Editing a minibinder against a Humisphaera borealis PLAT domain-containing protein

The starting design was a 64-residue helical minibinder that laid its second and third helices across a largely β-stranded face of the target, a PLAT domain-containing protein from Humisphaera borealis. All structures and binding outcomes here were computed, and none was checked by experiment.

Target sequence: MSSPIVPTPQDARLLLQDTVTKTATFNSTALDLGAGYAPGGPGRRMTALVAVVSRDTDDGNEAYTFTLQESSDNATFAACGVGTVAVSTGVTVVRGVSTKRYIRLVLTTSGTTPSITYKAWLNPLP

Starting binder: SYYYLFYRLRRLAQRNPQAQMLLEMLQEILELFAKQGGGDEEVIERIMEEFEEVLEEIEEMERS

Predicted starting complex, target first:
Amino acid sequence: MSSPIVPTPQDARLLLQDTVTKTATFNSTALDLGAGYAPGGPGRRMTALVAVVSRDTDDGNEAYTFTLQESSDNATFAACGVGTVAVSTGVTVVRGVSTKRYIRLVLTTSGTTPSITYKAWLNPLP
Amino acid sequence: SYYYLFYRLRRLAQRNPQAQMLLEMLQEILELFAKQGGGDEEVIERIMEEFEEVLEEIEEMERS
Repeated sequence: MSSPIVPTPQDARLLLQDTVTKTATFNSTALDLGAGYAPGGPGRRMTALVAVVSRDTDDGNEAYTFTLQESSDNATFAACGVGTVAVSTGVTVVRGVSTKRYIRLVLTTSGTTPSITYKAWLNPLP
Repeated sequence: SYYYLFYRLRRLAQRNPQAQMLLEMLQEILELFAKQGGGDEEVIERIMEEFEEVLEEIEEMERS
């Protein structure tokens, strides 16, 4: 009798974006989850945790919004959740629901001379 | 208190892989702020509040 290998939590935690500084709207490279999740069903909850190390608010009009997007083919993406504004440094939690194989994190910037430094992970909840 | 949040998270992580992932992400994020700076008490408080919300979601799903 053999037991299945239980993946460690680190093995299930997927890096959406390694530490980076962006000054404009940016799409991360997509994570390939290997397969869709129960196609035709309601989907599974997806949670991204975005560590916002710094962001430029010098002009008072800058905004930084993170959105999860899904794709079946890694070419055409659609939002799978409501975008979440990073209102401060710290952690911004971004939620979505998806049945698709590919997930990416989209940063949308606005305002004068935006700049944000962040790192992000996907934690697919049950 | 944040001690209570860590206690809840650590206890759940012993039996719940999603909570173990959350615990490890919290540790990595706190290390990131320690290395990069910007982790003053207000920032840490906001981080813990966000993690508590996610933890509550995991706990709710377990009750279902």

Along binder helix 2, M25, I29, L32 and F33 covered a patch that included target L49, A51, V53, V91 and W121. Binder Q18 hydrogen-bonded to the backbone of target P124, and binder E28 formed salt bridges with target R13 and K119. From helix 3, I47, E50, F51 and V54 lay around target V91 and V93. On either side of them, binder R46 hydrogen-bonded to target S88 and T89, and binder E57 paired with target R95. Each variant was made from the best design so far and compared with it.

1. E57G gave a large predicted loss. The glutamate in binder helix 3 had formed a salt bridge with target R95, whereas glycine kept no lasting contact. Binder M25 also came away from target L49, and binder R46 lost a hydrogen bond to target T89. Besides removing the charge, glycine may have loosened the helix.

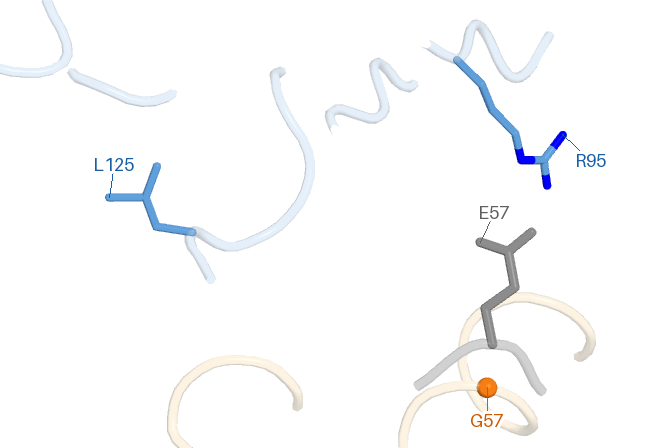
E57G beside target R95 and L125, with the old side chain in gray, the new residue in orange and the target's residues in blue. Only one of the repeated predictions is pictured each time, with dashes for its possible hydrogen bonds; the text counts only contacts that most of the models share.

2. E28D was expected to reduce affinity. From helix 2, the glutamate had reached target R13 and K119 while resting against target W121. Aspartate made neither salt bridge and only grazed the tryptophan. It carries the same charge on a side chain one methylene shorter, which suggested that reach mattered here.

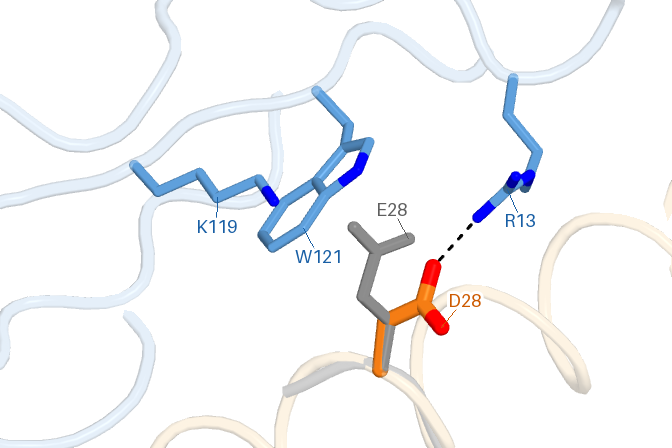
E28D with target R13, K119 and W121.

3. With E28D and E50Q together, the modelled interface deteriorated sharply. The binder could no longer be placed reliably, so its new contacts could not be read. Binder E50 had lain against target V91 and V93. Since E28D alone had cost less, neutralizing position 50 probably added to the damage, at least in this combination.

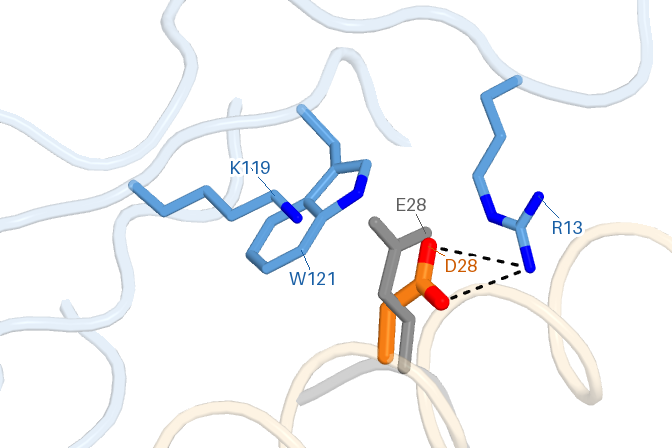
The E28D edit of this pair, near target R13, K119 and W121.

4. I29L made the design far less likely to bind, by the model, and left its position on the target uncertain. The isoleucine in helix 2 had nestled among target A51, V91 and W121. Leucine is just as large and similarly hydrophobic but branches one carbon farther from the backbone, so this spot appeared sensitive to shape.

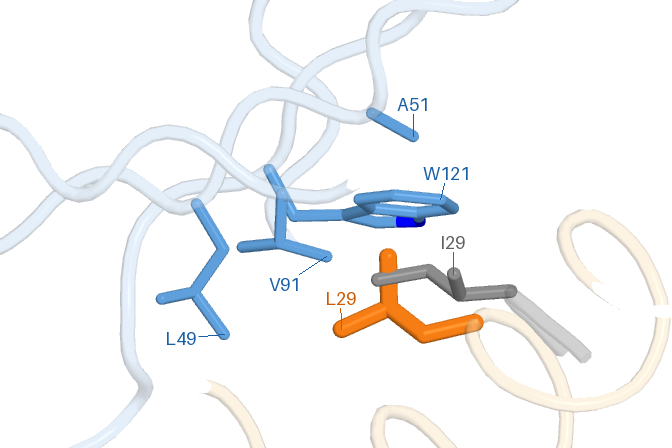
I29L among target L49, A51, V91 and W121.

5. Predicted binding was much weaker with E28F and V54L, and no dependable arrangement of the complex emerged. Phenylalanine could not replace the salt bridges from binder E28 to target R13 and K119, while leucine added bulk where binder V54, in helix 3, had met target V93. Either edit, or both, could have been responsible.

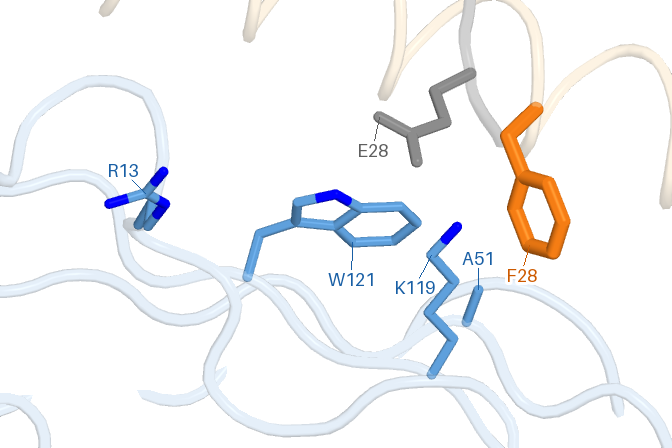
The E28F edit of this pair, with target R13, A51, K119 and W121.

6. E57Q led to a predicted loss. Glutamine has nearly the shape of glutamate without the charge, and the salt bridge to target R95 gave way to a glancing contact with target L125. The loss was smaller than with glycine, perhaps because glutamine suits a helix better, but it pointed to a role for the charge itself.

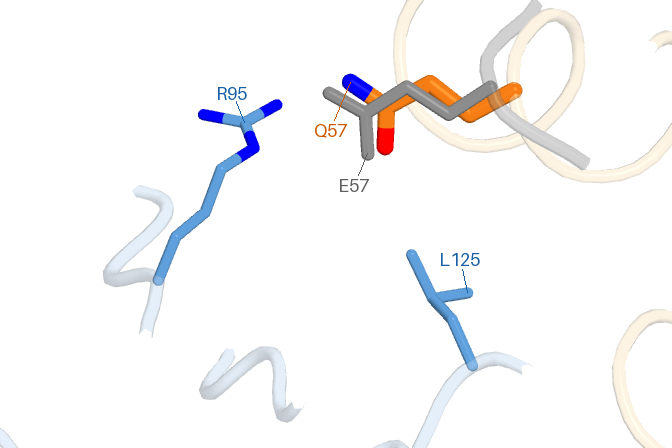
E57Q near target R95 and L125.

7. E57M was also expected to reduce affinity. Methionine traded the pairing with target R95 for nonpolar contact with target P126. Elsewhere, binder E28 gained a hydrogen bond to target W121, and binder R46 lost one to target T89. Every replacement at position 57 had removed the salt bridge, making that the likeliest common cause.

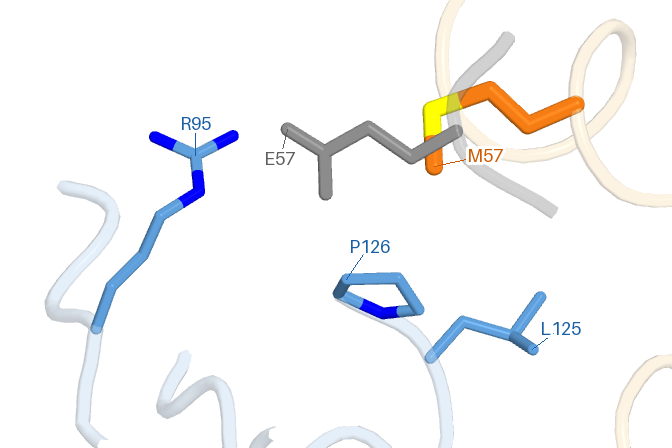
E57M with target R95, L125 and P126.

8. The modelled interface improved with Q18S. Near the start of helix 2, glutamine had hydrogen-bonded to the backbone of target P124 and leaned on target L125. Serine gave up the L125 contact, kept the bond to P124 and added a backbone hydrogen bond with target N123. Binder E28 also gained a hydrogen bond to target W121. The shorter side chain may have let the helix settle closer to the target strand. Q18S was carried forward.

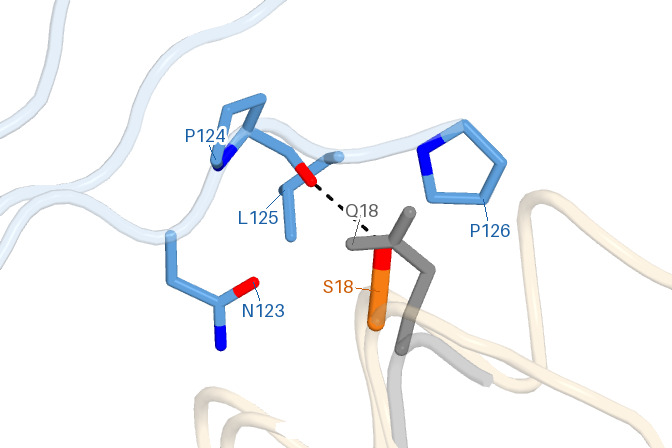
Q18S alongside target N123, P124, L125 and P126.

9. F33Y brought a large predicted loss, with no trustworthy placement of the binder. The phenylalanine in helix 2 had sat against target V53 and G90. A ring lying over glycine comes close to the backbone, so there may have been neither room nor a hydrogen-bond partner for the added hydroxyl.

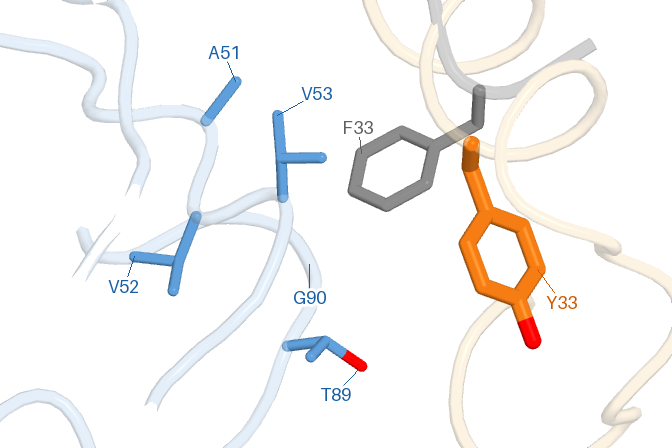
F33Y with target A51, V52, V53, T89 and G90.

10. R46T was expected to reduce affinity greatly. Arginine had extended from helix 3 to hydrogen-bond with the target loop at S88 and T89, including the T89 backbone. Threonine, apparently too short to span that gap, merely brushed target V91. The effects spread: binder S18 lost its backbone bond with target N123, and binder F51 and V54 parted from target V91 and V93, respectively.

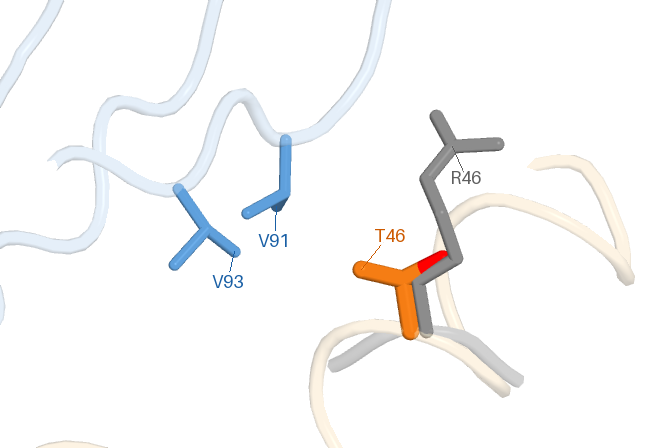
R46T near target V91 and V93, with the earlier binder superimposed on the variant's pose.

11. R46Y left predicted binding much weaker, and the model did not settle on a clear binding position. Tyrosine is longer than threonine, but its rigid ring and single hydroxyl probably could not reproduce the hydrogen bonds that arginine's flexible chain and guanidinium group had offered target S88 and T89.

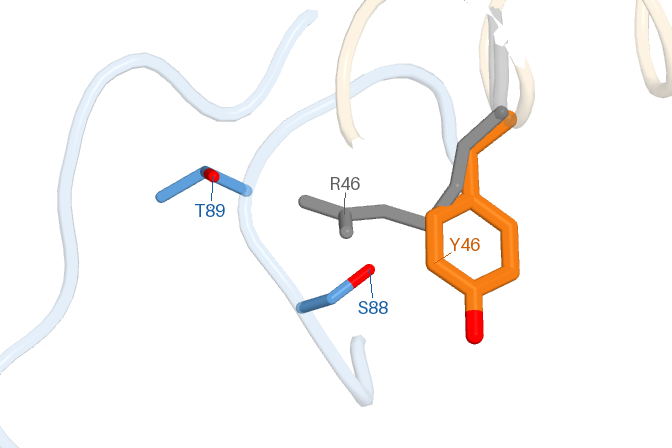
R46Y beside target S88 and T89.

12. Combining P17I with R46Y produced a large predicted loss. Binder position 17, in helix 2, had no persistent target contact as either residue. This time the tyrosine could be seen resting on target T89 and G90, without any of arginine's hydrogen bonds. Binder S18 lost its backbone bond with target N123, binder M25 its contact with that same residue, and binder E50 its contact with target V93. Removing the proline did not rescue R46Y.

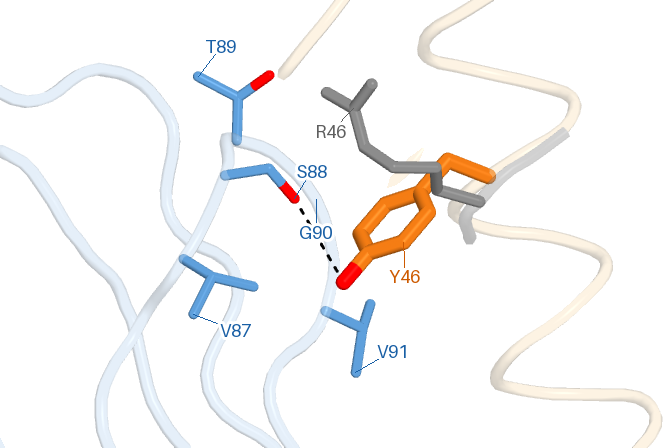
The R46Y edit of this pair, along target V87 through V91.

13. The modelled interface deteriorated greatly with I47T. The isoleucine in helix 3 had covered target G90 and V91, while threonine reached only V91. A smaller side chain with a hydroxyl was plausibly a poorer match for this nonpolar spot, though the modest change in contacts did not fully explain the size of the loss.

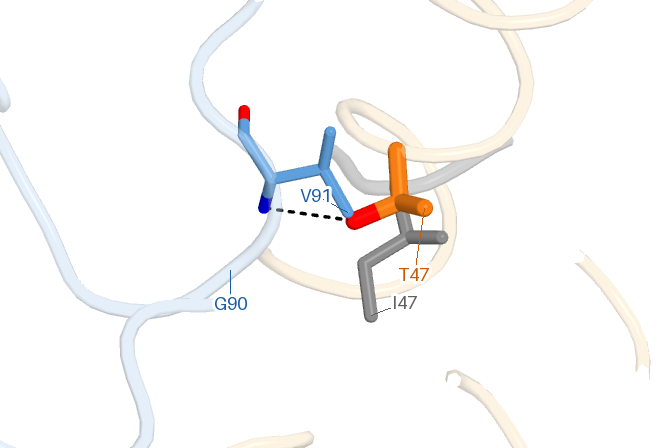
I47T with target G90 and V91.

14. By the model, L32D was far less likely to bind, and its docking was too uncertain to interpret. The leucine in helix 2 had made hydrophobic contact with target V53. Aspartate would put a charge against that valine, probably at a cost in lost hydration that nearby target K119 could not repay.

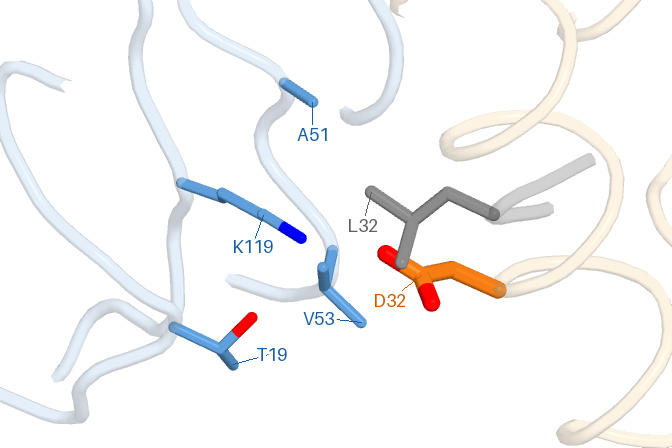
L32D near target T19, A51, V53 and K119.

15. I29K caused a steep predicted loss, again without a reliable bound structure. A long, charged side chain replaced the isoleucine that had fitted between target A51, V91 and W121. Burying the charge was a likely penalty, although the earlier loss with leucine suggested that shape was involved too.

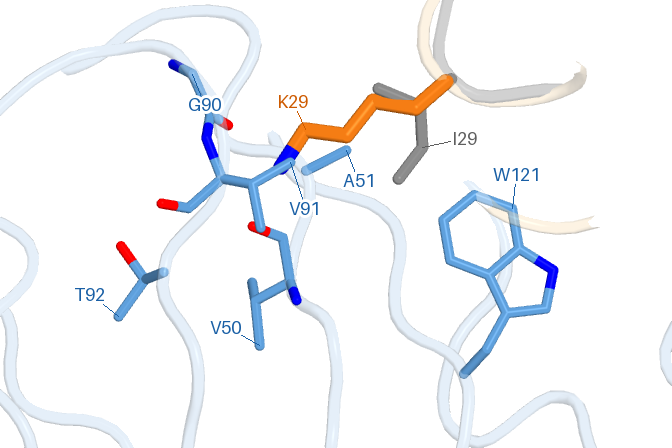
I29K near target A51, V91 and W121, with the variant superimposed on the earlier design's pose.

16. M25I was expected to enhance affinity. In the middle of helix 2, isoleucine touched the same target residues as methionine had: L49, W121 and N123. Around it, binder S18 picked up contact with target L125 and binder L22 with target N123, while binder E28 lost its hydrogen bond to target W121. The more compact, less flexible side chain may have seated this end of the helix more snugly. The best design so far now carried Q18S and M25I.

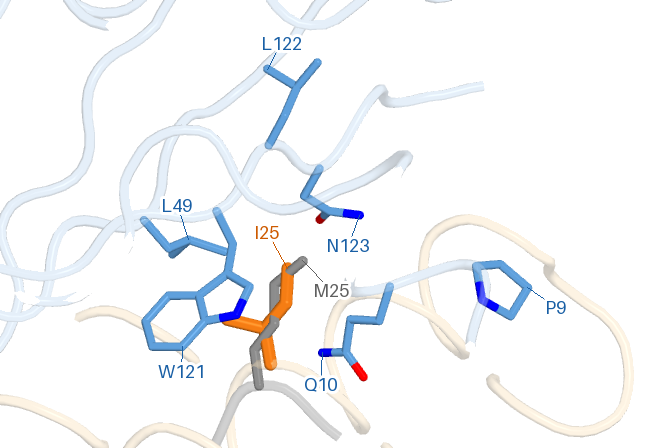
M25I with target L49, W121, L122 and N123.

17. R10Y left predicted binding essentially unchanged. The position lay in binder helix 1, and neither arginine nor tyrosine engaged the target in any sustained way. Binder L22 lost its contact with target N123 at no evident cost. The edit was not kept.

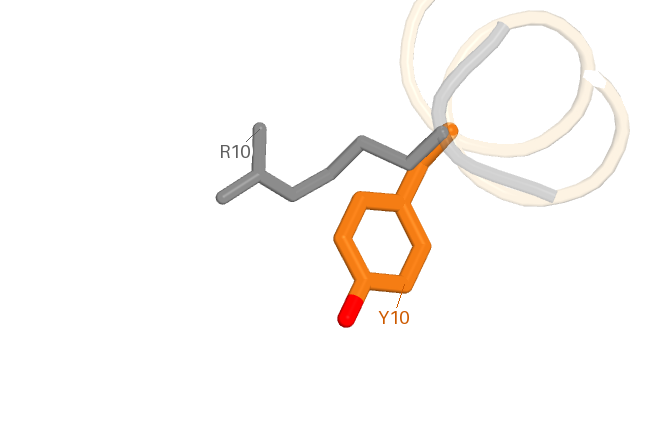
R10Y on the binder, with no target residue close enough to be drawn.

18. I47T, now made in the presence of M25I, gave a predicted loss. As before, threonine held on to target V91 and let go of target G90. Here binder F33 gained contact with target A51 and binder V43 with target T89, which may have made the loss milder than in variant 13. Isoleucine was favored in both backgrounds.

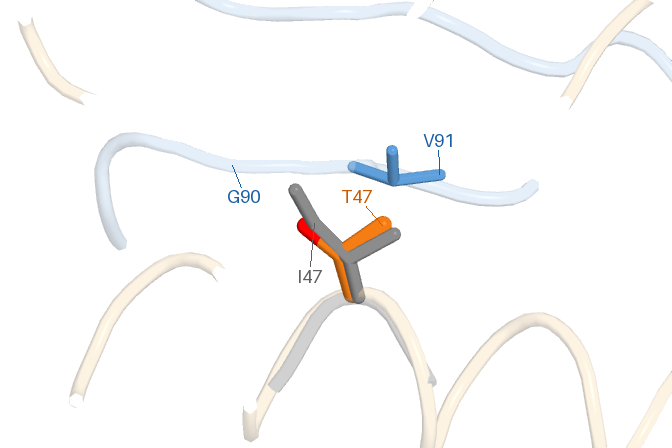
I47T beside target G90 and V91.

19. M21R and I29T together yielded a predicted gain. In the best design so far, binder M21 in helix 2 had rested on target L14. Arginine preserved that contact and added hydrogen bonds to target N123 and the backbone of target P124, despite approaching the like charge of target R44. Threonine at position 29 only skimmed target A51, V91 and W121, where isoleucine had fitted closely. Binder E28 regained a salt bridge with target K119 and a hydrogen bond to target W121, while binder L22 left target N123. The arginine's bonds may have outweighed looser packing, and threonine at least shares isoleucine's β-branch, but neither edit was tested alone. Both were kept.

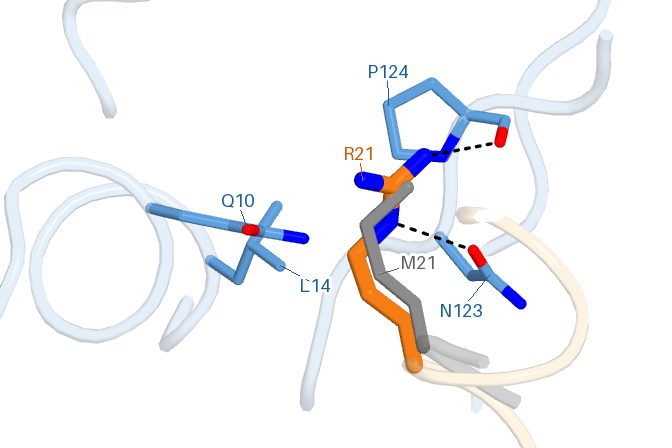
The M21R edit of this pair, with target Q10, L14, N123 and P124.

Variant 19 was the best design overall. It carried Q18S, M21R, M25I and I29T, all in helix 2, and its predicted binding was much stronger than that of the starting design, with a confidently modelled interface.

Final binder: SYYYLFYRLRRLAQRNPSAQRLLEILQETLELFAKQGGGDEEVIERIMEEFEEVLEEIEEMERS

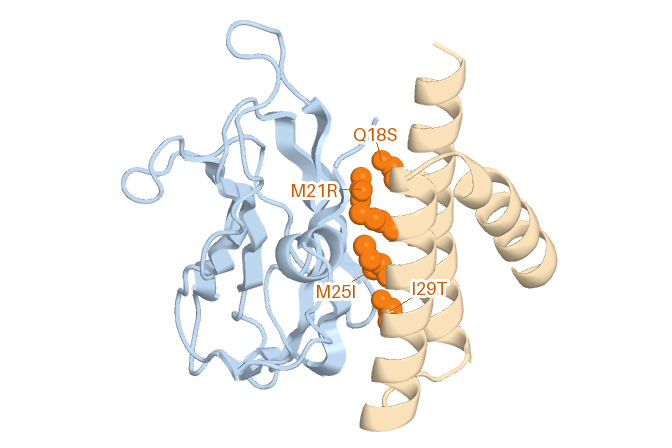
The final complex, with the target in pale blue, the binder in pale orange and the side chains that differ from the start as orange spheres.

Against this target, the predictions favored a closely fitted nonpolar core over target L49, V53, G90, V91 and W121. On the binder, that meant isoleucine at 25 and 47, leucine at 32 and phenylalanine at 33. Binder F51, V54, I58 and M61 extended the nonpolar surface, although none was edited on its own. Binder position 29 appeared to suit a compact β-branched residue, either isoleucine or, alongside R21, threonine.

Around that core, the predictions favored polar side chains of suitable length and charge. Binder R46 reached the target loop at S88 and T89, binder E28 reached target K119 and W121, and binder E57 paired with target R95 and, in the final design, R45. Target N123 and P124 were best served by serine at binder position 18, possibly helped by arginine at 21. The binder changes to avoid, by the model, were shortening the acid at 28, neutralizing 57, replacing the arginine at 46, placing a charge at 29 or 32, and introducing a hydroxyl at 33 or 47. Even leucine for isoleucine at 29 carried a large predicted cost, so chemical similarity alone was a poor guide on this surface.